# Designing a minibinder for a Treponema DUF6848 protein

The target is a DUF6848 domain-containing protein from Treponema.

Target sequence: MTLEKAKIEELKTKYPQGIFEGAIDFTTTENTTEQVEFIYRKPVIADMESYSKAAQKNPITANLNLIQSLIVHPEPAPIITQLRDYPAAYSRFVDDVISPFFGANVAVRSRKL

Starting binder sequence: SRFLTDEQVEELRYLLIFVYVQKTGRPLTPDVDDDLDAMAEEAAARIADPDDAKDYAKRLLREKYIDN

Structure prediction before any mutation:
């Protein structure tokens, strides 16, 4: 993703707790790999309150609502659609983007056999 | 009282909620919510280092809801 420096500075001003650049690879039904790039923000307490409420009914919906709230560029709806269609990308997004903010899932243990 | 601030305890509670949902795939029922709050408070009362408190609280969660 290529953004103008002015847009990046605008987003930094709007989100003083920080913005981050991410990318997720999708393996399509034709076994080709596509990459989606995005900019996301750090969650705040209100995001986690909303997450907790949604998680009471549907954990997957709670994760997707949180992701939609955190993506600040580009528009999140197409990305959410792809995450619904590609479970591996959904899991990678949760593990790589969301979990680090909480110190969760960063210590995926490999056991030597 | 306890070592961690109220804000740190709240953050710890949300960590436990997130880990619970990711590891179990189950809804956050009121009983589970209360248990996770109690785990966060216990860690906050016993552990002065915030990172160690996170590890302690995650262990309580794992023992009750993940490894069983």
């Amino acid at each position: 993703m290529t953004l103008e420096k002015a847009k990046i500075e605008e987003l930094k001003t709007k989100y003083p707790q920080g913005i981050f650049e991410g990318a997720i690879d999708f393996t399509t039904t034709e076994n080709t790999t596509e990459q989606v790039e995005f900019i996301y923000r750090k969650p705040v307490i209100a995001d986690m309150e909303s997450y907790s409420k949604a998680a009471q009914k549907n954990p997957i919906t709670a994760n997707l609502n949180l992701i939609q709230s955190l993506i600040v560029h580009p528009e999140p709806a197409p990305i959410i659609t792809q995450l619904r269609d590609y479970p591996a990308a959904y899991s990678r997004f949760v593990d790589d983007v969301i979990s680090p903010f909480f110190g969760a899932n960063v210590a995926v243990r490999s056991r030597k056999l | 009282s306890r070592f961690l601030t109220d804000e740190q305890v709240e953050e710890l509670r949300y960590l436990l909620i997130f880990v619970y949902v990711q590891k179990t795939g189950r809804p956050l029922t009121p009983d589970v919510d209360d248990d996770l709050d109690a785990m966060a408070e216990e860690a906050a009362a016993r552990i002065a280092d915030p990172d160690d408190a996170k590890d302690y609280a995650k262990r309580l969660l794992r023992e009750k809801y993940i490894d069983n």

Every structure and effect described here comes from computational prediction rather than measurement.

## Round 1

How do Y14F, F18Y and Q22E together change binding compared with the starting binder, our first reference? They erode predicted binding.

In the reference, these residues of the binder's first helix all meet the target. Tyr14 rests against Ile45 and Met48, Phe18 nestles among Tyr51, Ile98, Ser99, Phe102 and Ala104, and Gln22 hydrogen-bonds to Tyr51 and Asn63. The variant cannot be placed reliably. Adding a hydroxyl and a charge near greasy surfaces may be costly, but no replacement can be singled out.

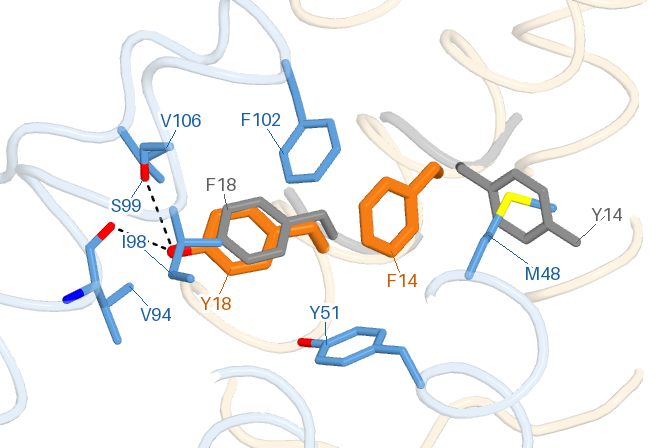
F18Y and Y14F near target Met48, Tyr51, Ile98 and Phe102, with old side chains gray, new ones orange and target residues blue. Throughout, dashed lines are the polar contacts of just the one model drawn; the discussion ignores those that don't recur across predictions.

## Round 2

What would you expect from P27L? Expect roughly unchanged binding, so the reference stays.

Pro27, in a binder loop, touches target Gln56. Leucine reaches Lys57 and Pro59 instead, while binder Leu28 picks up Gln56. The loop seems to trade contacts without a net benefit.

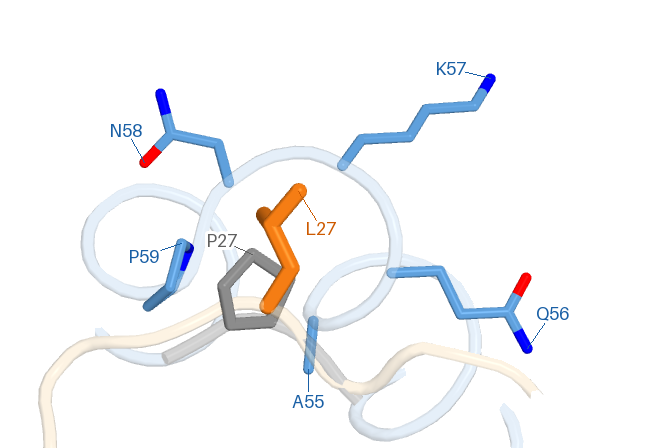
P27L beside target Gln56, Lys57 and Pro59.

## Round 3

Do Y14R, I17G and P27F make the binder bind better? No, it is predicted to bind worse.

In the reference, Tyr14 covers target Ile45 and Met48, Ile17 leans on Tyr51, and Pro27 meets Gln56. The variant's position is uncertain. Arginine brings charge to a nonpolar patch, and glycine removes a side chain and tends to loosen helices, so either could contribute.

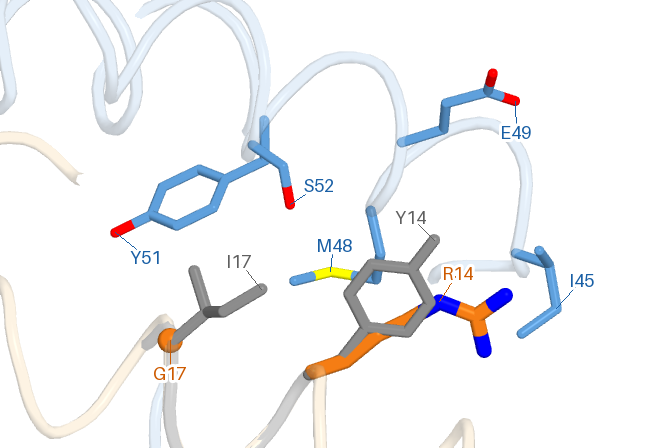
Y14R and I17G, overlaid on the reference pose, near target Ile45, Met48 and Tyr51.

## Round 4

Is Y14I an upgrade or a downgrade? It is a predicted downgrade.

With only Tyr14 changed, the model no longer settles on a binding arrangement. Isoleucine is hydrophobic but short and branched, and probably cannot cover target Ile45 and Met48 as tyrosine does. Greasiness alone appears insufficient here.

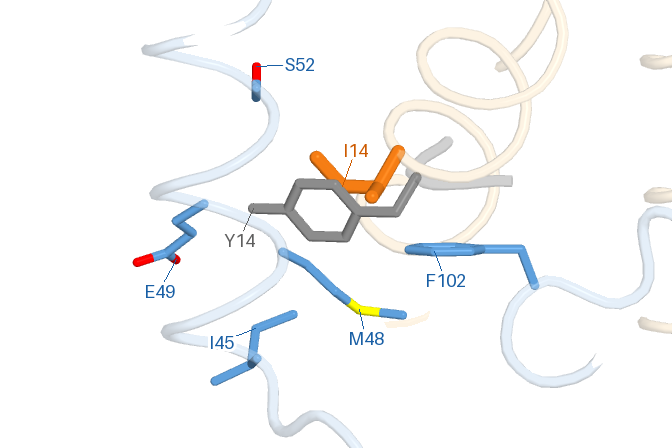
Y14I near target Ile45, Met48 and Glu49.

## Round 5

What follows for target engagement from E10G, F18V and K58D? Engagement is probably weaker, according to the prediction.

The reference uses Glu10 to touch target Ile45, Phe18 to fill the space around Tyr51, Ile98 and Phe102, and Lys58, on the third helix, to hydrogen-bond to the Gly103 backbone. No trustworthy complex emerges for the variant. Valine would leave much of the ring's space empty, though the other replacements may also matter.

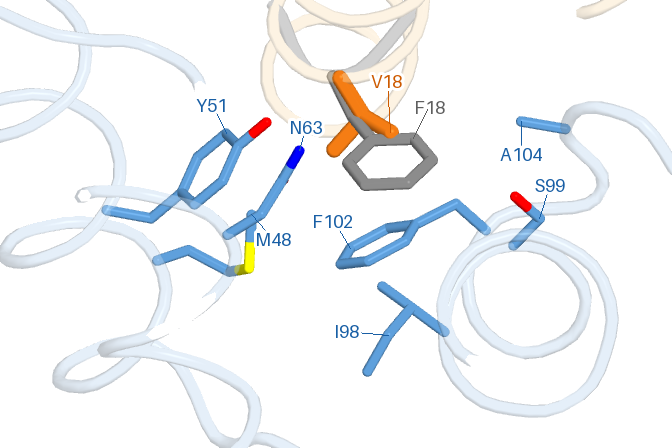
F18V, overlaid on the reference pose, among target Tyr51, Ile98 and Phe102.

## Round 6

Would Y14Q, L28V and K58E be a gain or a loss? They are a computed loss.

Besides Tyr14 and Lys58, this alters loop residue Leu28, which lies against target Ser52 and Ala55 and forms a backbone hydrogen bond with Ala55. The new contacts cannot be read with confidence. Glutamine lacks the ring, valine has less reach and glutamate cannot donate lysine's hydrogen bond, leaving several possible causes.

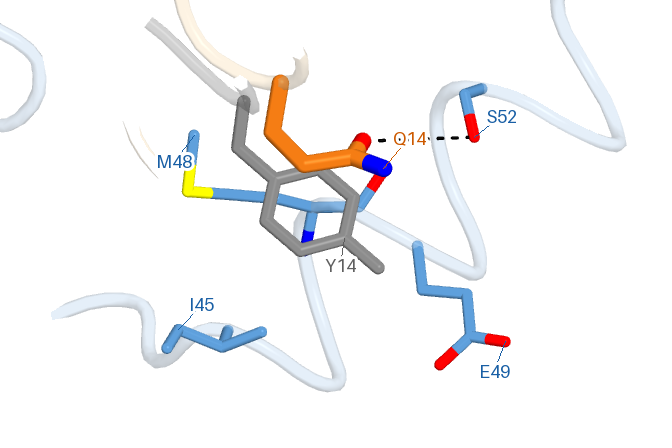
Y14Q near target Ile45, Met48 and Ser52.

## Round 7

What does I17W do to binding? It weakens binding in the model.

Binder Ile17 sits against target Tyr51, and with tryptophan there the complex loses its well-defined arrangement. The much larger side chain may not fit between the binder's helix and the target's.

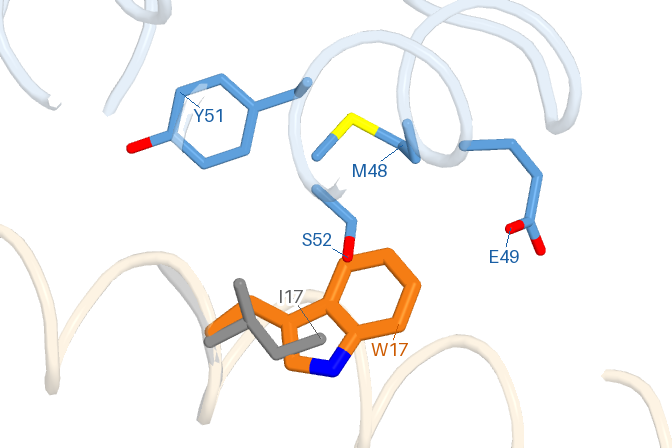
I17W beside target Met48, Tyr51 and Ser52.

## Round 8

What should we expect after Q22L, G25F and P27I? Expect weaker binding, most likely.

Leucine cannot make Gln22's hydrogen bonds to target Tyr51 and Asn63. In the loop, Gly25 only grazes target Pro59 and Pro27 touches Gln56; bulkier residues might distort this turn. These remain possibilities, because the variant has no dependable placement.

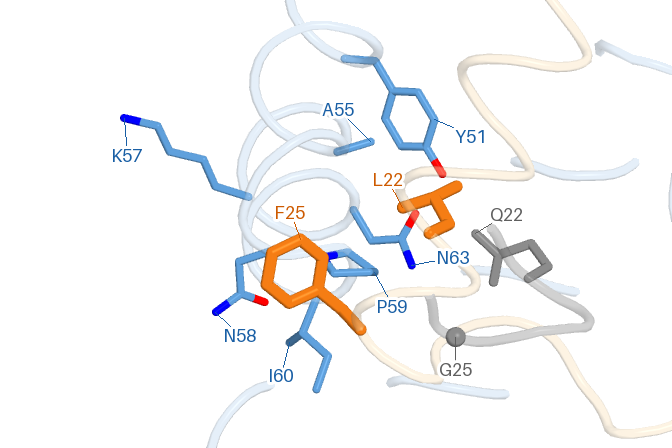
G25F and Q22L, overlaid on the reference pose, near target Tyr51, Pro59 and Asn63.

## Round 9

Do Y14E, I17V and R26K improve binding? No, predicted binding falls, and the docking becomes uncertain.

Two replacements are conservative: valine trims Ile17 beside target Tyr51, and lysine keeps the charge of Arg26, which just brushes Pro59. Glutamate in place of Tyr14 is the likelier culprit, putting an acid by target Ile45 and Met48 and near Glu49, but it is not tested alone.

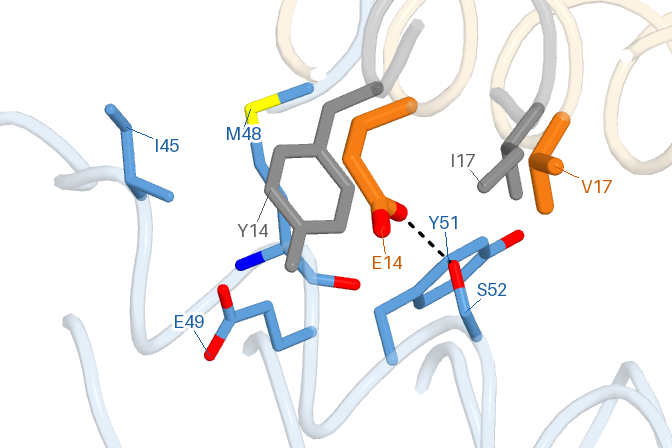
Y14E and I17V near target Ile45, Met48, Glu49 and Tyr51.

## Round 10

Is the variant with E10A, Q22E and R26A a step up or down? The prediction makes it a step down.

The alanines shorten Glu10, beside target Ile45, and Arg26, at the fringe near Pro59. Glutamate keeps Gln22's shape but replaces its amide with a charge, which might suit Tyr51, Asn63 and Val94 less well. Without a credible complex, the cause stays open.

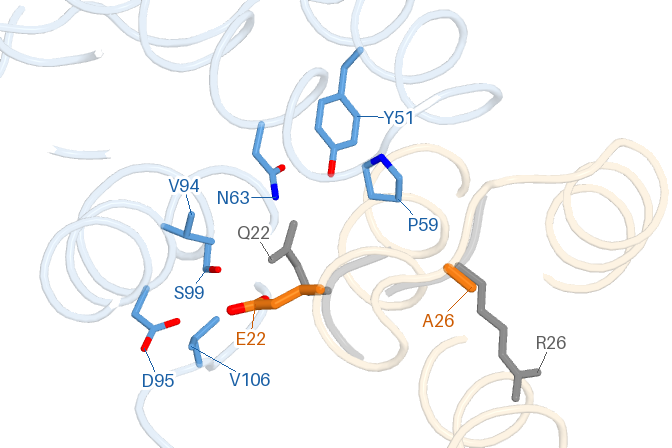
Q22E and R26A near target Tyr51, Pro59 and Asn63.

## Round 11

What is the consequence of K54R for target engagement? Engagement is predicted to strengthen, and this variant becomes the reference.

Neither lysine nor arginine at this third-helix position keeps steady contact with the target. Elsewhere, binder Leu15 loses touch with target Ala104, and Gln22 with Val94. The contacts do not explain the gain.

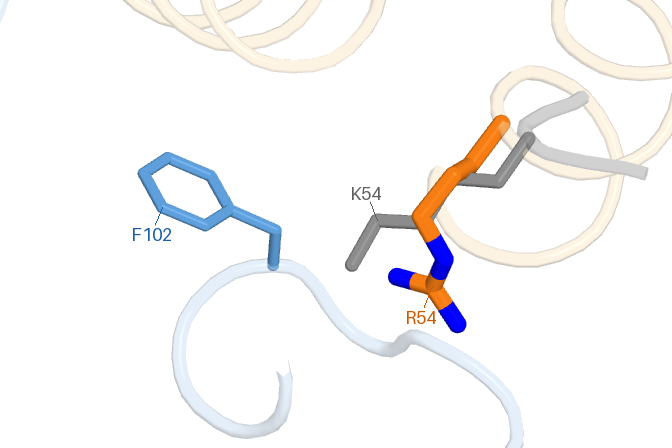
K54R shown with target Phe102.

## Round 12

Do E10Q, E11I and Y14N add up to a gain or a loss? They give a large predicted loss.

In the reference, Glu10 touches target Ile45, Glu11 skims it, and Tyr14 spans Ile45, Met48 and Glu49. The variant finds no convincing fit. Small, polar asparagine plausibly fails to fill the tyrosine's place, which could mask any benefit from removing the acids.

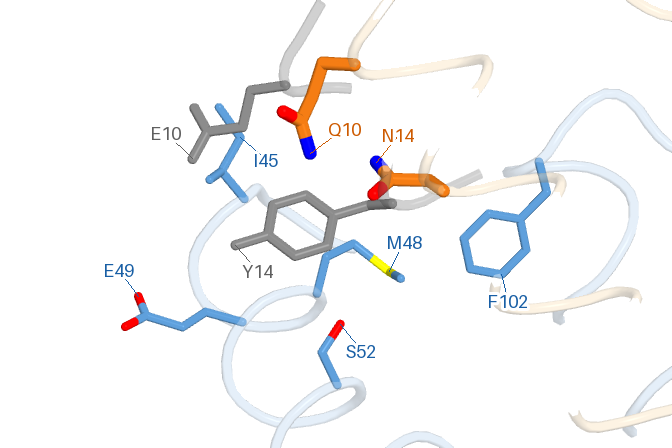
Y14N and E10Q near target Ile45, Met48 and Glu49.

## Round 13

How do Q22H, R26L and L28T affect binding? They leave predicted binding about as it is, and the reference stands.

His22 gives up glutamine's hydrogen bonds to target Tyr51 and Asn63, bonds to Asp95 and Ser99 instead, and touches Val94. Leu26, like arginine, hardly meets Pro59. Thr28 keeps the backbone bond to Ala55 but loses leucine's packing against Ser52 and Ala55. Binder Tyr14 also gains target Ser52, and binder Asp33 hydrogen-bonds to Gln56. The gains and losses seem to balance.

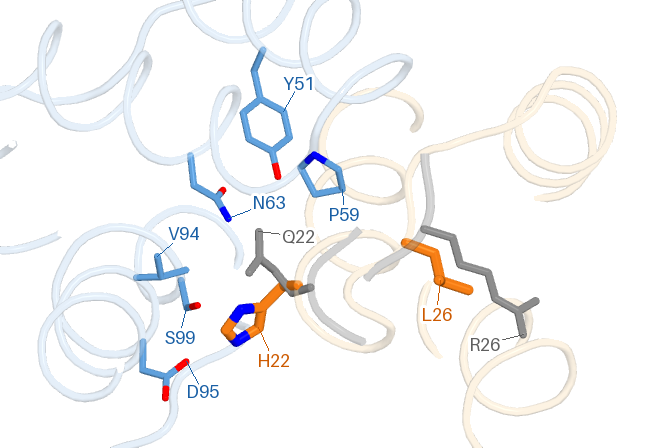
Q22H and R26L near target Tyr51, Asn63, Asp95 and Ser99.

## Round 14

What would you expect from E10Q, E11L and L15F? Expect much stronger binding; this variant is the new reference, with K54R retained.

Gln10 still touches target Ile45, Leu11 sits against it where glutamate only skimmed it, and Phe15 meets Phe102 as leucine did. The binder shifts, and its Lys58 loses the hydrogen bond to target Gly103. Removing two charges beside Ile45 and offering it a hydrophobic partner is a plausible explanation, though the credit cannot be divided.

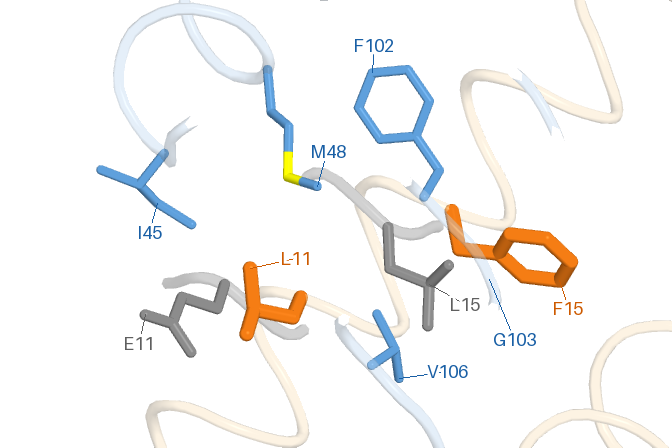
E11L and L15F near target Ile45, Met48 and Phe102.

## Round 15

Does Y14F on its own make the binder bind better? No, computed binding is far worse.

Tyr14 touches target Ile45, Met48 and Glu49, whereas Phe14 keeps only Met48 and turns to Phe102. Binder Ile17 also loses target Ser52, and Pro27 loses Pro59. Only a hydroxyl is removed, so it may help hold the ring in position, although no hydrogen bond is evident for it.

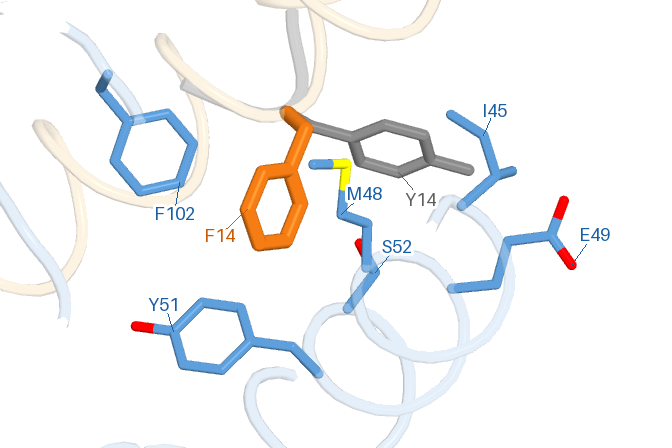
Y14F among target Ile45, Met48, Glu49 and Phe102.

## Round 16

Are L11Y, L12I and P27S an upgrade or a downgrade? They are a steep downgrade in the model.

Tyr11 abandons leucine's contact with target Ile45 and only grazes Phe101. Position 12 has no lasting target contact either way. Ser27 exchanges proline's contact with Pro59 for a hydrogen bond to the Lys57 backbone. That bond apparently does not make up for the lost nonpolar packing.

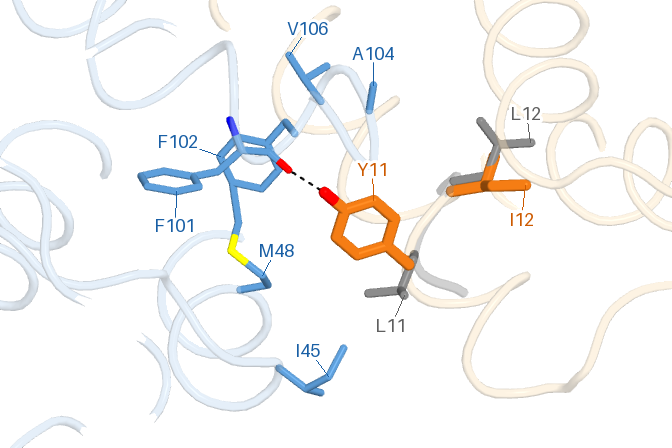
L11Y and L12I near target Ile45, Phe101 and Phe102.

## Round 17

Where do L11I, Y14N and P27A leave target engagement? It is predicted to be much weaker.

The reference has Leu11 against target Ile45, Tyr14 across Ile45, Met48 and Glu49, and Pro27 against Pro59. The variant's placement is unresolved. Y14N is shared with round 12, another large loss, which casts suspicion on it without clearing the other two replacements.

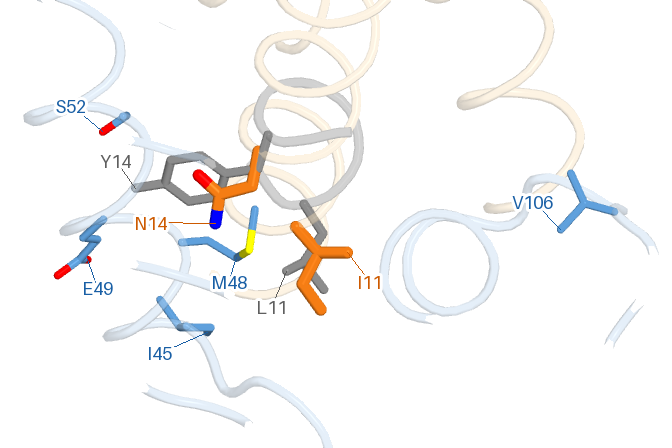
Y14N and L11I near target Ile45, Met48 and Glu49.

## Round 18

Would Q10L, F15L and K58L be a gain or a loss? They are a predicted gain, and all three enter the reference.

Leu10 touches target Ile45 more lightly than glutamine did, Leu15 keeps the contact with Phe102, and position 58 has no steady partner before or after. These contacts offer no clear reason for the improvement. The return to leucine does suggest that the advance in round 14 need not rest on Phe15.

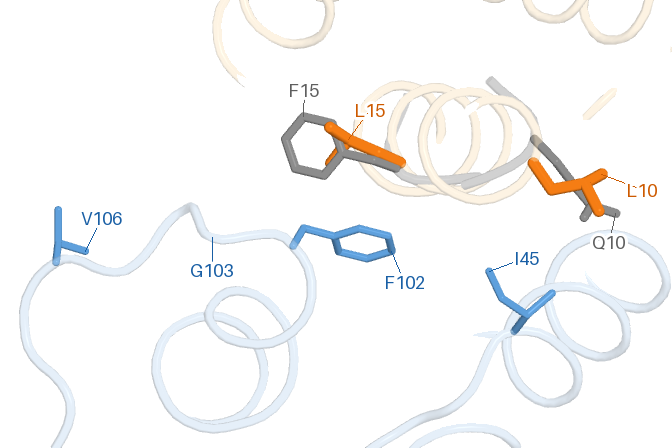
F15L and Q10L near target Ile45 and Phe102.

## Round 19

What effect do Y14E, L15F and L28F have on binding? They sharply erode predicted binding.

Tyr14 now spans target Ile45, Met48, Glu49 and Ser52, Leu15 meets Phe102, and Leu28 lies along Ser52, Ala55 and Gln56. The variant cannot be positioned with any certainty. Since an earlier reference accommodates Phe15, the acid at 14 or extra bulk at 28 seems more likely responsible.

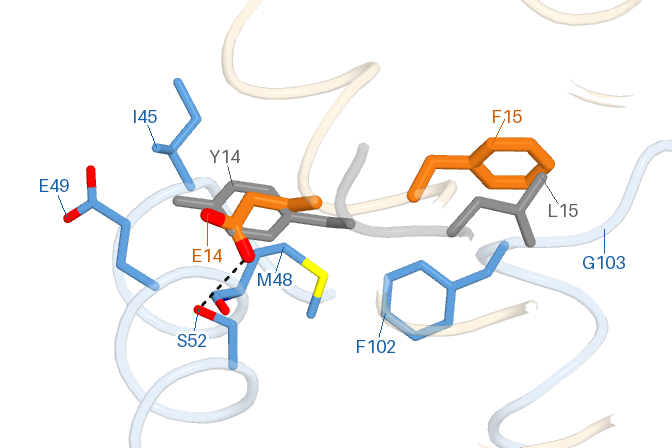
Y14E and L15F near target Ile45, Met48, Glu49 and Phe102.

## What the predictions favor

The best design comes from round 18 and differs from the start by E10L, E11L, K54R and K58L. Its interface is confidently modelled, and its predicted binding is far better than the starting binder's.

Final binder sequence: SRFLTDEQVLLLRYLLIFVYVQKTGRPLTPDVDDDLDAMAEEAAARIADPDDARDYALRLLREKYIDN

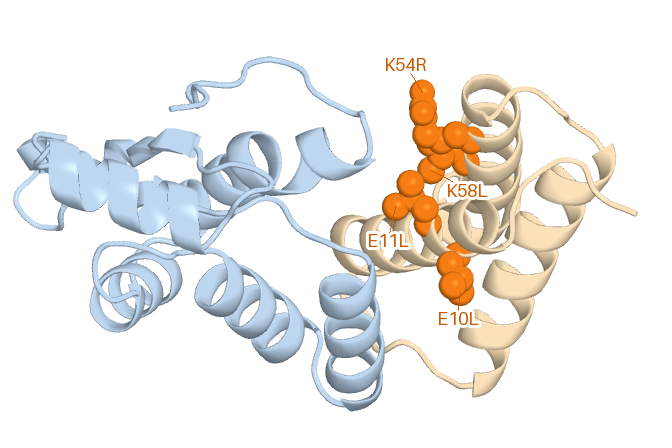
The final complex, with the target pale blue, the binder pale orange and side chains that differ from the start as orange spheres.

The predictions favor a largely hydrophobic face on the binder's first helix. Leu11 meets target Ile45, Phe101 and Phe102, and Leu15 adds to the cover on Phe102, where phenylalanine also serves. Phe18 supplies a nonpolar ring among Met48, Tyr51, Val94, Ile98 and Phe102, while the compact Ile17 and Val21 lie against Tyr51. The clearest preference is for tyrosine at 14, across Ile45, Met48, Glu49 and Ser52: every variant without it fares worse, including those with only isoleucine or phenylalanine substituted.

Position 22 appears to suit a neutral hydrogen-bonding side chain, with glutamine reaching target Tyr51 and Asn63 and histidine finding other partners. In the loop, Pro27 meets target Pro59, though leucine is tolerated, and Leu28 combines side-chain packing with a backbone bond to Ala55. Arg54 and Leu58 are retained without a direct interface role.

The predictions argue most directly against replacing Tyr14 or putting tryptophan at 17. With less certainty, since these replacements come in groups, they discourage acids at 10, 11 and 22, tyrosine at 11, and a smaller or more polar side chain at 18.